The target was Rpo5, a subunit of the archaeal DNA-directed RNA polymerase. The site combined an acid-rich helical stretch with neighboring strands and loops, and the binder was a nanobody. All structures here were computed, as was every verdict on whether a mutation helped, hurt or preserved binding; nothing was measured.

Target sequence: MSEEPETVQVFNVLNHELVPVHEVLDEDEAKALMARYGVKEDQLPKIQVADPAARAAGARPGDIIRVVRMSPTAGKAVAYRFVVEY

Starting nanobody: QVQLVESGGGVVQAGGSLRLSCAASGSTISGKYLAWYRQAPGNVRRLVAAIGRIFDSTNYEDSVRGRFTISRDNAENTVSLQMNSLKPEDTAIYYCNVSSYIKGTGRYLDSWGQGTQVTVSS

This is the structural model for those sequences.
């Protein structure tokens, strides 16, 4: 996706269609994630609380965000990020 | 829903220490976002320190990092702020904040204490 020939124009078009959905996990979802994977704070990739997607999700430092990407060609991809400030 | 009462504020010399305490009632603080904010005269209320909901990760404003320590005590249902090496610029009203995330809304529901004055003289 990021390898498109006209980066600026391609990003503008794809931003509307491929912008990942960012959602803060509630306590039950976070517990389920931790139980399934045994995950600790240092094992999650980070996202800054100032990130526009994190701000739009209403995230605070210490939250876990689920990132869901939908692609016409690749289908659904799910990732998790730990919210930090700095 | 949760009621918060701050205590421990007062007047202290620069370089001194204070410990703020926030007693919660009506609901448990377990599993909730906990924070201290402060507001100096003529300024907006700003985050000082917070404890996240999931790993109890702590976050501090740059100007207080290394001097202030936020802690939670679920058994006593309290949140505390240990303030060391106090400076005149730390003078403010300090507010306790306890917040629950509301699934599906993208929002936190905040509860606030009444505030406690901290004054640091030079």

Numbering runs sequentially along each chain and follows no antibody scheme. In the starting model, the nanobody's CDR2 laid Ile54 and Phe55 against a patch around target Met34 and Ile64, while its Arg53 paired with target Asp63. CDR3 reached target Val24, Asp26 and Glu29 and gathered around target Arg60. This design served as the first lead, and each variant was compared with the lead it was made from.

The first variant put proline in place of Gly52, glycine in place of Asn59 and threonine in place of Tyr101, and was a poorer predicted binder. In CDR2, Gly52 had grazed target Pro61 and Gly62, and Asn59 had hydrogen bonded to target Glu85. In CDR3, Tyr101 had rested on target Val24. The variant could not be placed reliably, so lost contacts and a loop strained by proline were both possible causes.

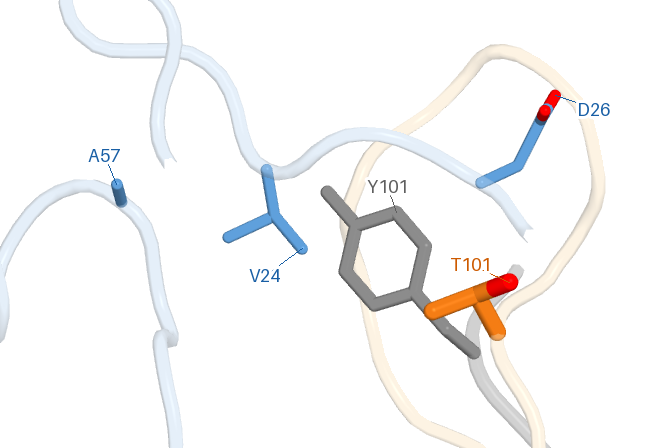
Threonine in place of Tyr101 near target Val24, Asp26 and Ala57, with the old side chain gray, the new one orange and target residues blue. Only one of the repeated predictions is pictured each time, with dashes for its possible hydrogen bonds; the description keeps to bonds found in a majority of the models.

Threonine in place of Tyr108, alone, gave a predicted loss. This CDR3 tyrosine had lain against target Arg60 and hydrogen bonded to target Asp63. No dependable pose emerged, but threonine, despite its hydroxyl, was probably too short to do both jobs.

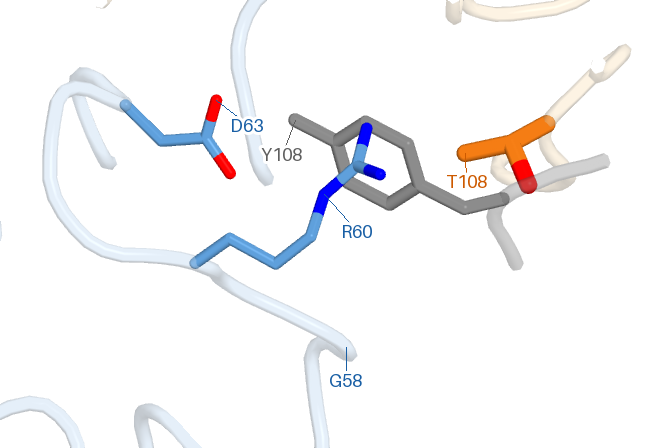
Threonine in place of Tyr108, with target Gly58, Arg60 and Asp63.

Histidine in place of Asn97, serine in place of Gly106 and phenylalanine in place of Tyr108 were together computed to be strongly unfavorable. Within CDR3, Asn97 had only brushed target Arg60, and Gly106 target Ala57 and Gly58. Phenylalanine kept a ring at 108 but lacked a donor for target Asp63. That may have mattered, although the pose was uncertain and the mutations were not separated.

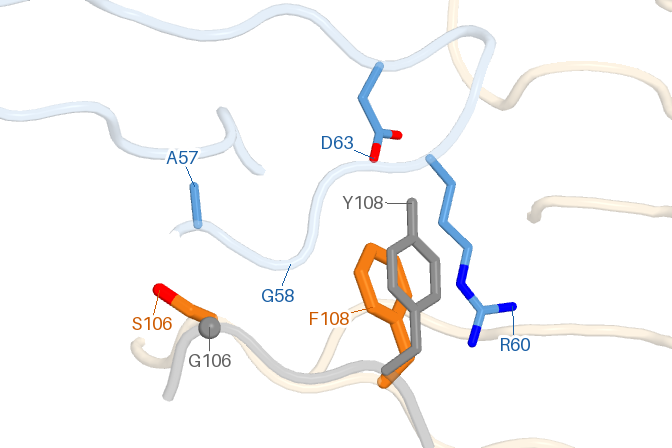
Phenylalanine in place of Tyr108 and serine in place of Gly106, with target Ala57, Gly58, Arg60 and Asp63.

Aspartate in place of Tyr33, in CDR1, was expected to reduce affinity. The tyrosine had leaned on target Arg60. An acid might seem a natural partner for arginine, yet the model found no convincing arrangement. One plausible reason was that nearby target Asp63 and the binder's own Asp110 made further negative charge unwelcome.

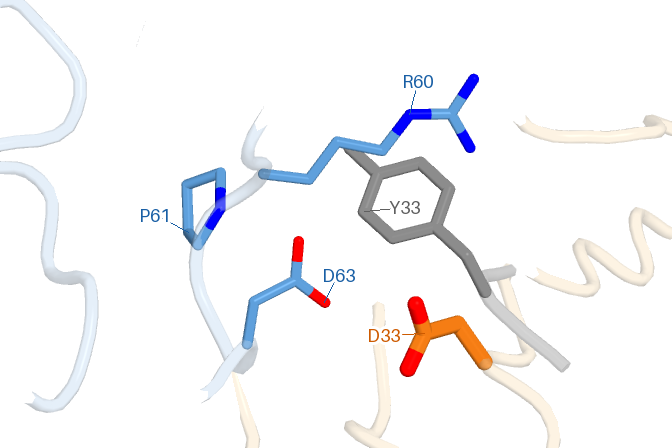
Aspartate in place of Tyr33, with target Arg60, Pro61 and Asp63.

With histidine in place of Arg53, threonine in place of Ile54 and tyrosine in place of Lys103, the modelled interface deteriorated sharply. Arg53 had bonded to target Asp63 and the backbone of Leu25, Ile54 had covered target Ala30 and Met34, and Lys103 had paired with target Asp26 and Glu29. The new contacts were unresolved, but removing positive charge from an acidic site while shrinking a hydrophobic side chain was a likely explanation.

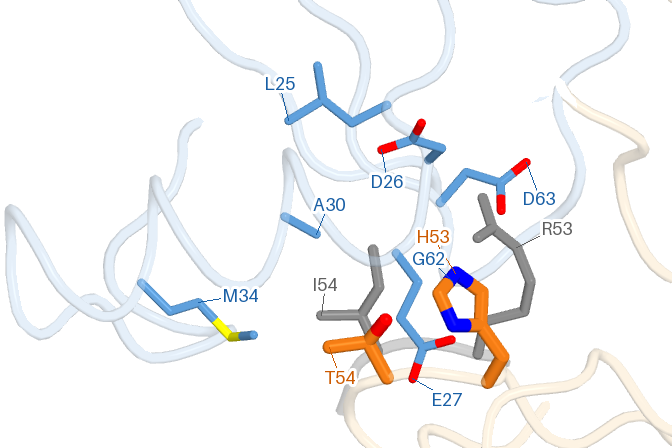
Histidine in place of Arg53 and threonine in place of Ile54, overlaid on the earlier pose, with target Leu25, Ala30, Met34 and Asp63.

Next came tryptophan in place of Tyr33, lysine in place of Arg53, histidine in place of Gly106 and tryptophan in place of Tyr108, for a large predicted loss. Both tyrosines had flanked target Arg60, where bigger rings may have been crowded. Lysine kept the charge at 53 but lacked the forked head with which arginine had spanned target Leu25 and Asp63. Without a trustworthy pose, both ideas remained guesses.

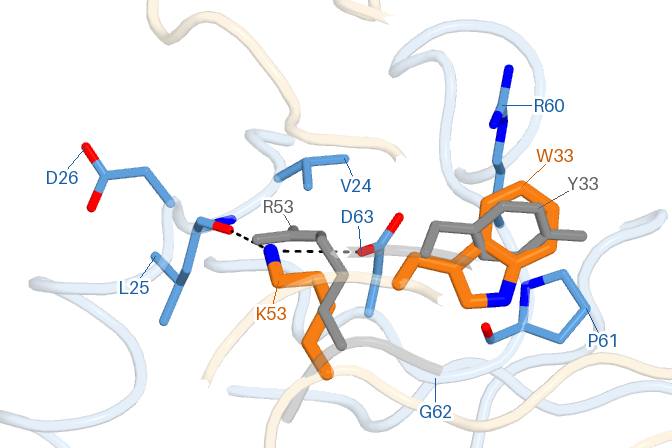
Lysine in place of Arg53 and tryptophan in place of Tyr33, with target Leu25, Arg60, Pro61 and Asp63.

Isoleucine in place of Asn59 gave a predicted gain, and this variant became the current lead. The CDR2 position gave up its hydrogen bond to target Glu85 and instead packed against both Pro61 and Glu85. Binder Tyr33 also picked up target Pro61, and framework Leu47 reached target Glu85, though Ile54 and Phe55 shed some contacts. An exposed hydrogen bond competes with water, so covering the nonpolar proline ring was probably worth more.

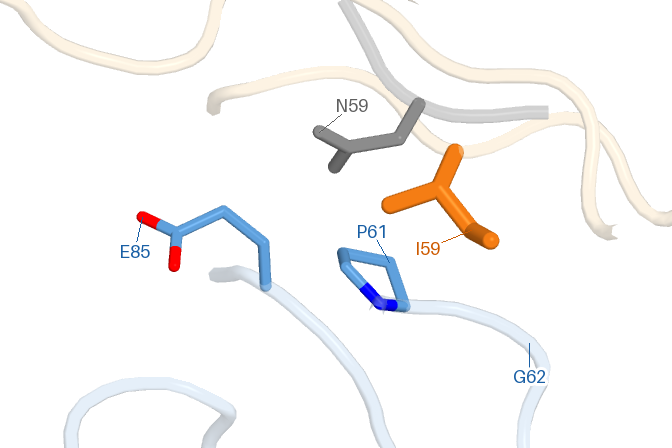
Isoleucine in place of Asn59, with target Pro61, Gly62 and Glu85.

Aspartate in place of Tyr33, lysine in place of Phe55, arginine in place of Gly104 and aspartate in place of Tyr108 made a much poorer predicted binder. Gly104 had hardly touched the target, but the tyrosines had contacted target Arg60, and Phe55 had covered target Ala30, Met34 and Ile64. No clear pose remained. Trading those rings for charges presumably cost packing and set an acid against target Asp63.

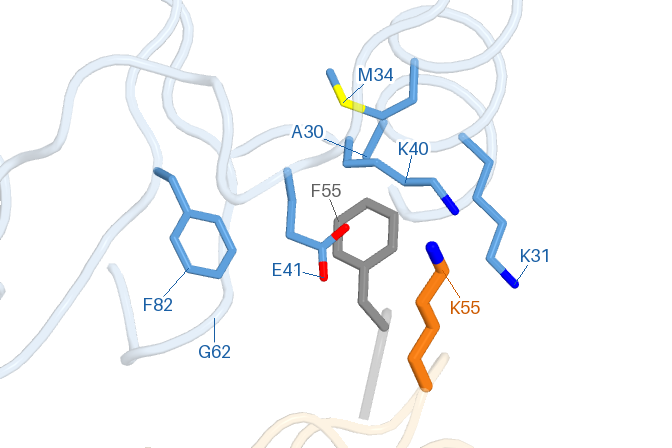
Lysine in place of Phe55, overlaid on the earlier pose, with target Ala30, Lys31, Met34 and Glu41.

With threonine in place of Ser57, alanine in place of Ser99, arginine in place of Gly106 and histidine in place of Tyr108, the modelled interface improved, and all four were carried forward. Where glycine had offered almost nothing, Arg106 formed salt bridges with target Glu23 and Glu29 and bonded to the Val24 backbone, despite lying close to the positive target Arg66. His108 preserved the tyrosine's contacts with target Arg60 and Asp63. Thr57 kept serine's hydrogen bond to target Glu41 and added packing on Phe82, while position 99 stayed marginal. The arginine looked like the main contributor, but this variant did not isolate it.

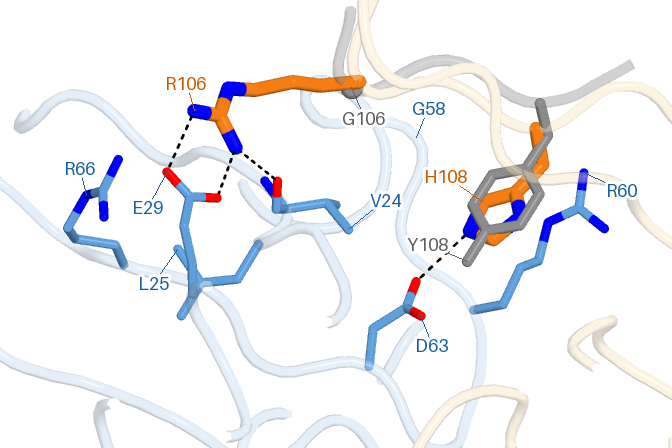
Arginine in place of Gly106 and histidine in place of Tyr108, with target Val24, Glu29, Arg60, Asp63 and Arg66.

Arginine in place of Tyr33, asparagine in place of Ile102, arginine in place of Lys103 and glycine in place of Arg106 were expected to reduce affinity greatly. Reverting 106 removed the side chain that had paired with target Glu23 and Glu29, and arginine at 33 risked repelling target Arg60. Lys103 had paired with target Asp26, whereas Ile102 had no consistent partner. The complex was too uncertain to apportion blame.

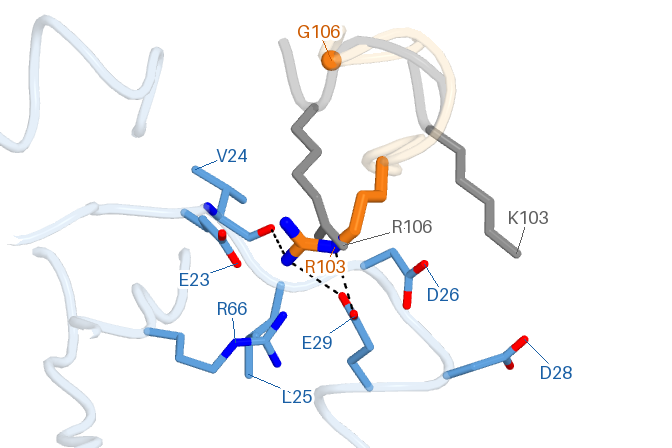
Arginine in place of Lys103 and glycine in place of Arg106, with target Glu23, Asp26, Asp28 and Glu29.

Methionine in place of Ile54, isoleucine in place of Phe55 and asparagine in place of Tyr101 produced a large predicted loss. The original CDR2 pair had fitted along the target helix from Glu27 to Met34, and Tyr101 had lain over target Val24 and Asp26. The variant had no settled position. Since 54 and 55 stayed hydrophobic, their shape may have mattered, or the missing ring at 101, or both.

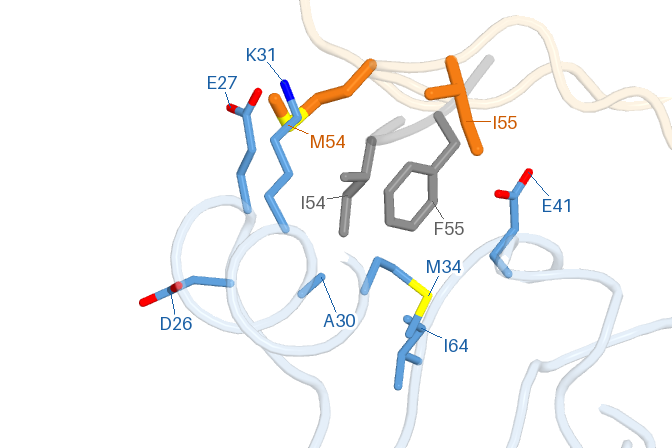
Methionine in place of Ile54 and isoleucine in place of Phe55, overlaid on the earlier pose, with target Glu27, Ala30, Lys31 and Met34.

Threonine in place of Ser100 was computed to be roughly neutral and was not kept. Neither residue at this CDR3 position made lasting contact with the target, so the extra methyl group apparently had little to act on.

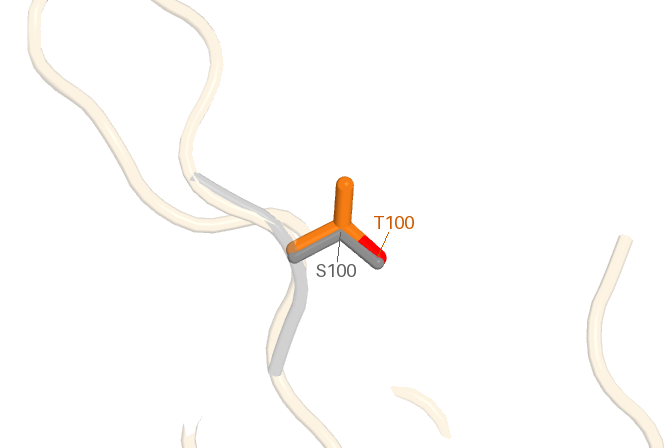
Threonine in place of Ser100, with no target residue near enough to be drawn.

Threonine in place of Tyr33, serine in place of Gly52 and glutamate in place of Leu109 yielded a better predicted binder, which became the current lead. Ser52 hydrogen bonded to target Glu41 and sat against Gly62, while binder Leu47 gained packing on target Pro61 and a backbone hydrogen bond to Glu85. Thr33 gave up most of the tyrosine's contact, and position 109 stayed off the interface. Serine was a plausible but unproven source of the gain. The ring at 33 was dispensable in this setting, suggesting that the earlier aspartate had suffered from more than its small size.

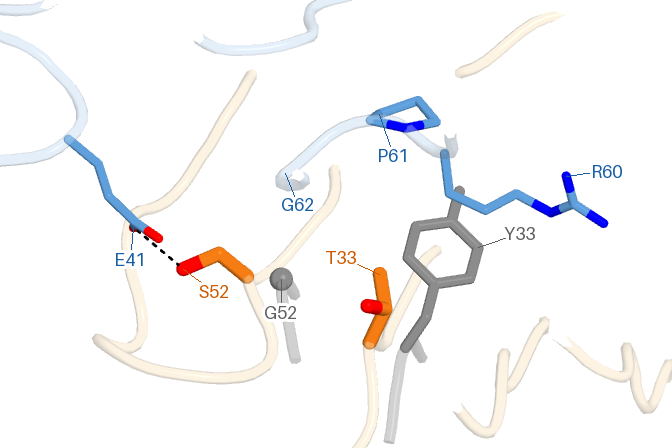
Serine in place of Gly52 and threonine in place of Tyr33, with target Glu41, Arg60, Pro61 and Gly62.

Tryptophan in place of Arg106 was computed to be highly unfavorable. The arginine had lain along target Glu23, paired with Glu29 and bonded to the Val24 backbone, and with tryptophan no credible pose was found. This single mutation suggested that the spot suited a flexible positive side chain far better than a bulky neutral one.

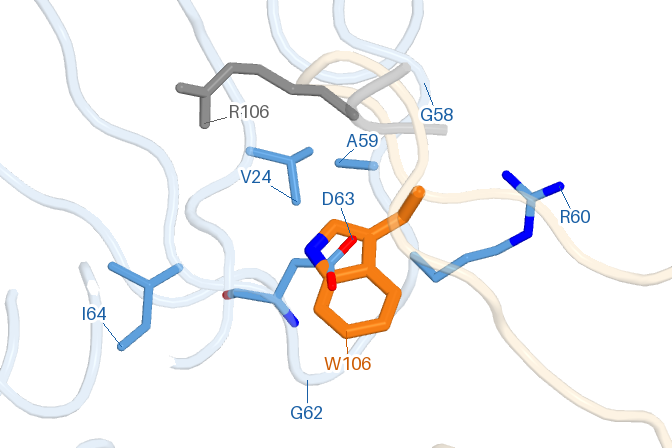
Tryptophan in place of Arg106, overlaid on the earlier pose, with target Val24, Gly58, Arg60 and Asp63.

Histidine in place of Arg53, proline in place of Phe55 and serine in place of Ile59 brought a steep predicted loss. These CDR2 residues had held, respectively, target Leu25 and Asp63, the helix around Met34, and Pro61 and Phe82. The replacements could not be located with confidence, but all were shorter, and proline may also have distorted the loop.

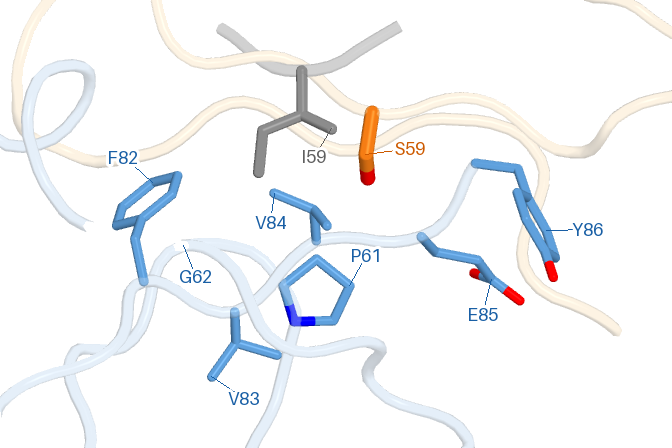
Serine in place of Ile59, with target Pro61, Phe82 and Glu85.

Tyrosine in place of Phe55 left predicted binding about unchanged, so the current lead kept phenylalanine. The new ring still met target Met34 and Glu41, though no longer Ala30 and Lys31. Aromatic contact with the former pair thus seemed sufficient, and the hydroxyl brought no evident benefit.

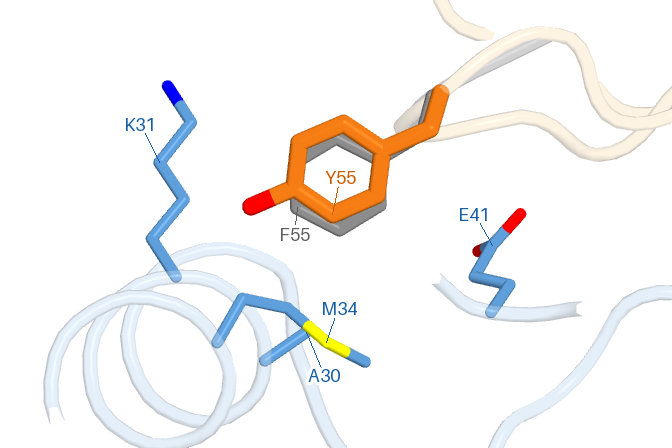
Tyrosine in place of Phe55, with target Ala30, Lys31, Met34 and Glu41.

With proline in place of Arg107, the modelled interface deteriorated. This CDR3 arginine had hydrogen bonded to the backbone of target Ala56 and Ala57 and rested on Ala57 and Gly58, whereas proline made no stable contact. Its neighbor Arg106 also lost its bonds to target Val24 and Glu29, which suggested that the disturbance had spread along the loop.

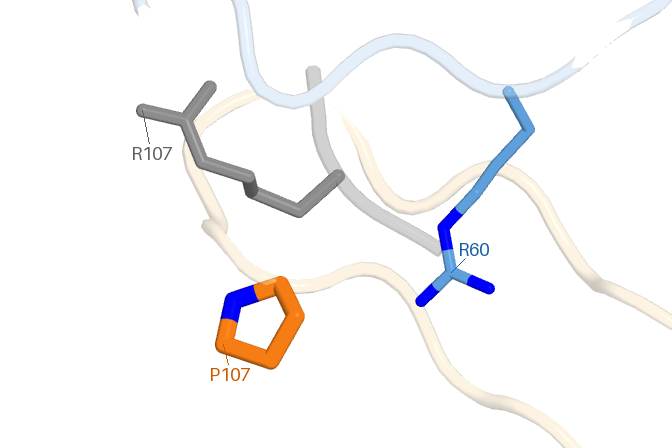
Proline in place of Arg107, with the old binder overlaid on the new pose and target Arg60 drawn.

Tyrosine in place of Phe55, leucine in place of Ile59, arginine in place of Tyr101 and asparagine in place of Asp110 made a far poorer predicted binder. Tyrosine at 55 had been tolerated alone, so suspicion fell on the others. Asparagine removed the charge that had paired with target Arg60, arginine replaced the ring on target Val24 and Asp26, and leucine changed the shape facing target Pro61 and Phe82. No reliable pose was available to distinguish these effects.

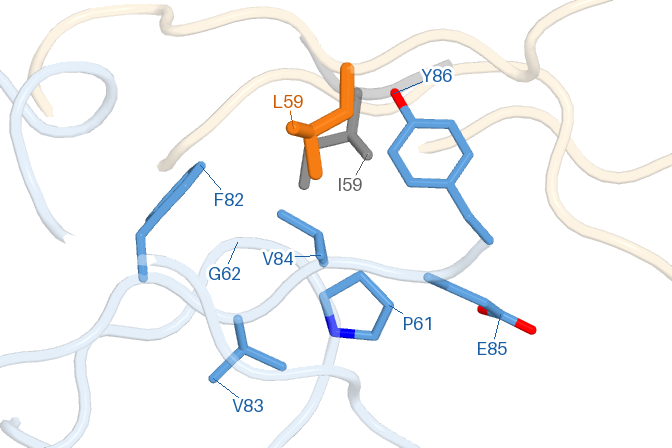
Leucine in place of Ile59, with target Pro61, Phe82 and Glu85.

The best design overall carried Thr33, Ser52, Thr57, Ile59, Ala99, Arg106, His108 and Glu109. It was a far better predicted binder than the start, with a confidently modelled interface.

Final nanobody: QVQLVESGGGVVQAGGSLRLSCAASGSTISGKTLAWYRQAPGNVRRLVAAISRIFDTTIYEDSVRGRFTISRDNAENTVSLQMNSLKPEDTAIYYCNVASYIKGTRRHEDSWGQGTQVTVSS

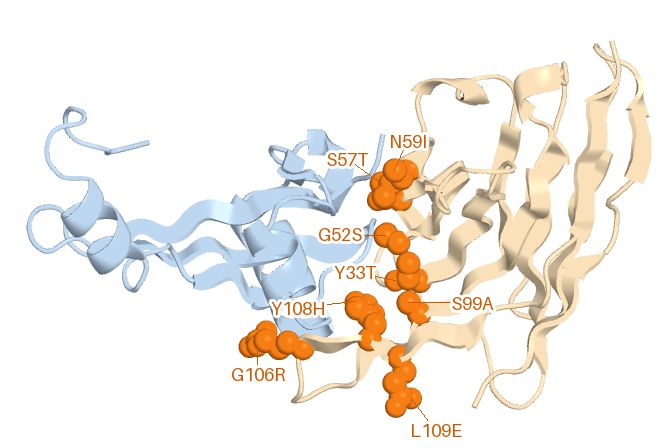
The whole final complex, with the target pale blue, the binder pale orange and side chains that differ from the start as orange spheres.

Taken together, the predictions favored a CDR2 that combined hydrophobic packing with polar anchors. That meant isoleucine at 59 over target Pro61 and Phe82, an aromatic ring at 55 against target Met34, and Ile54 along the same helix. Small hydroxyl side chains at 52 and 57 served target Glu41, and Arg53 linked target Leu25 and Asp63.

In CDR3, they favored arginine at 106 toward target Glu23 and Glu29, arginine at 107 for the backbone of target Ala56 and Ala57, and a ring at 108, histidine or tyrosine, able to lie on target Arg60 while bonding to Asp63. Binder Tyr101 on target Val24, Lys103 near the target's acids and Asp110 opposite target Arg60 completed the interface, although these, like 52, 53, 54 and 57, were changed only in combinations. The predictions argued against aspartate at 33, threonine at 108, tryptophan at 106 and proline at 107, and more tentatively against stripping away the positive charges or hydrophobic side chains that faced this site.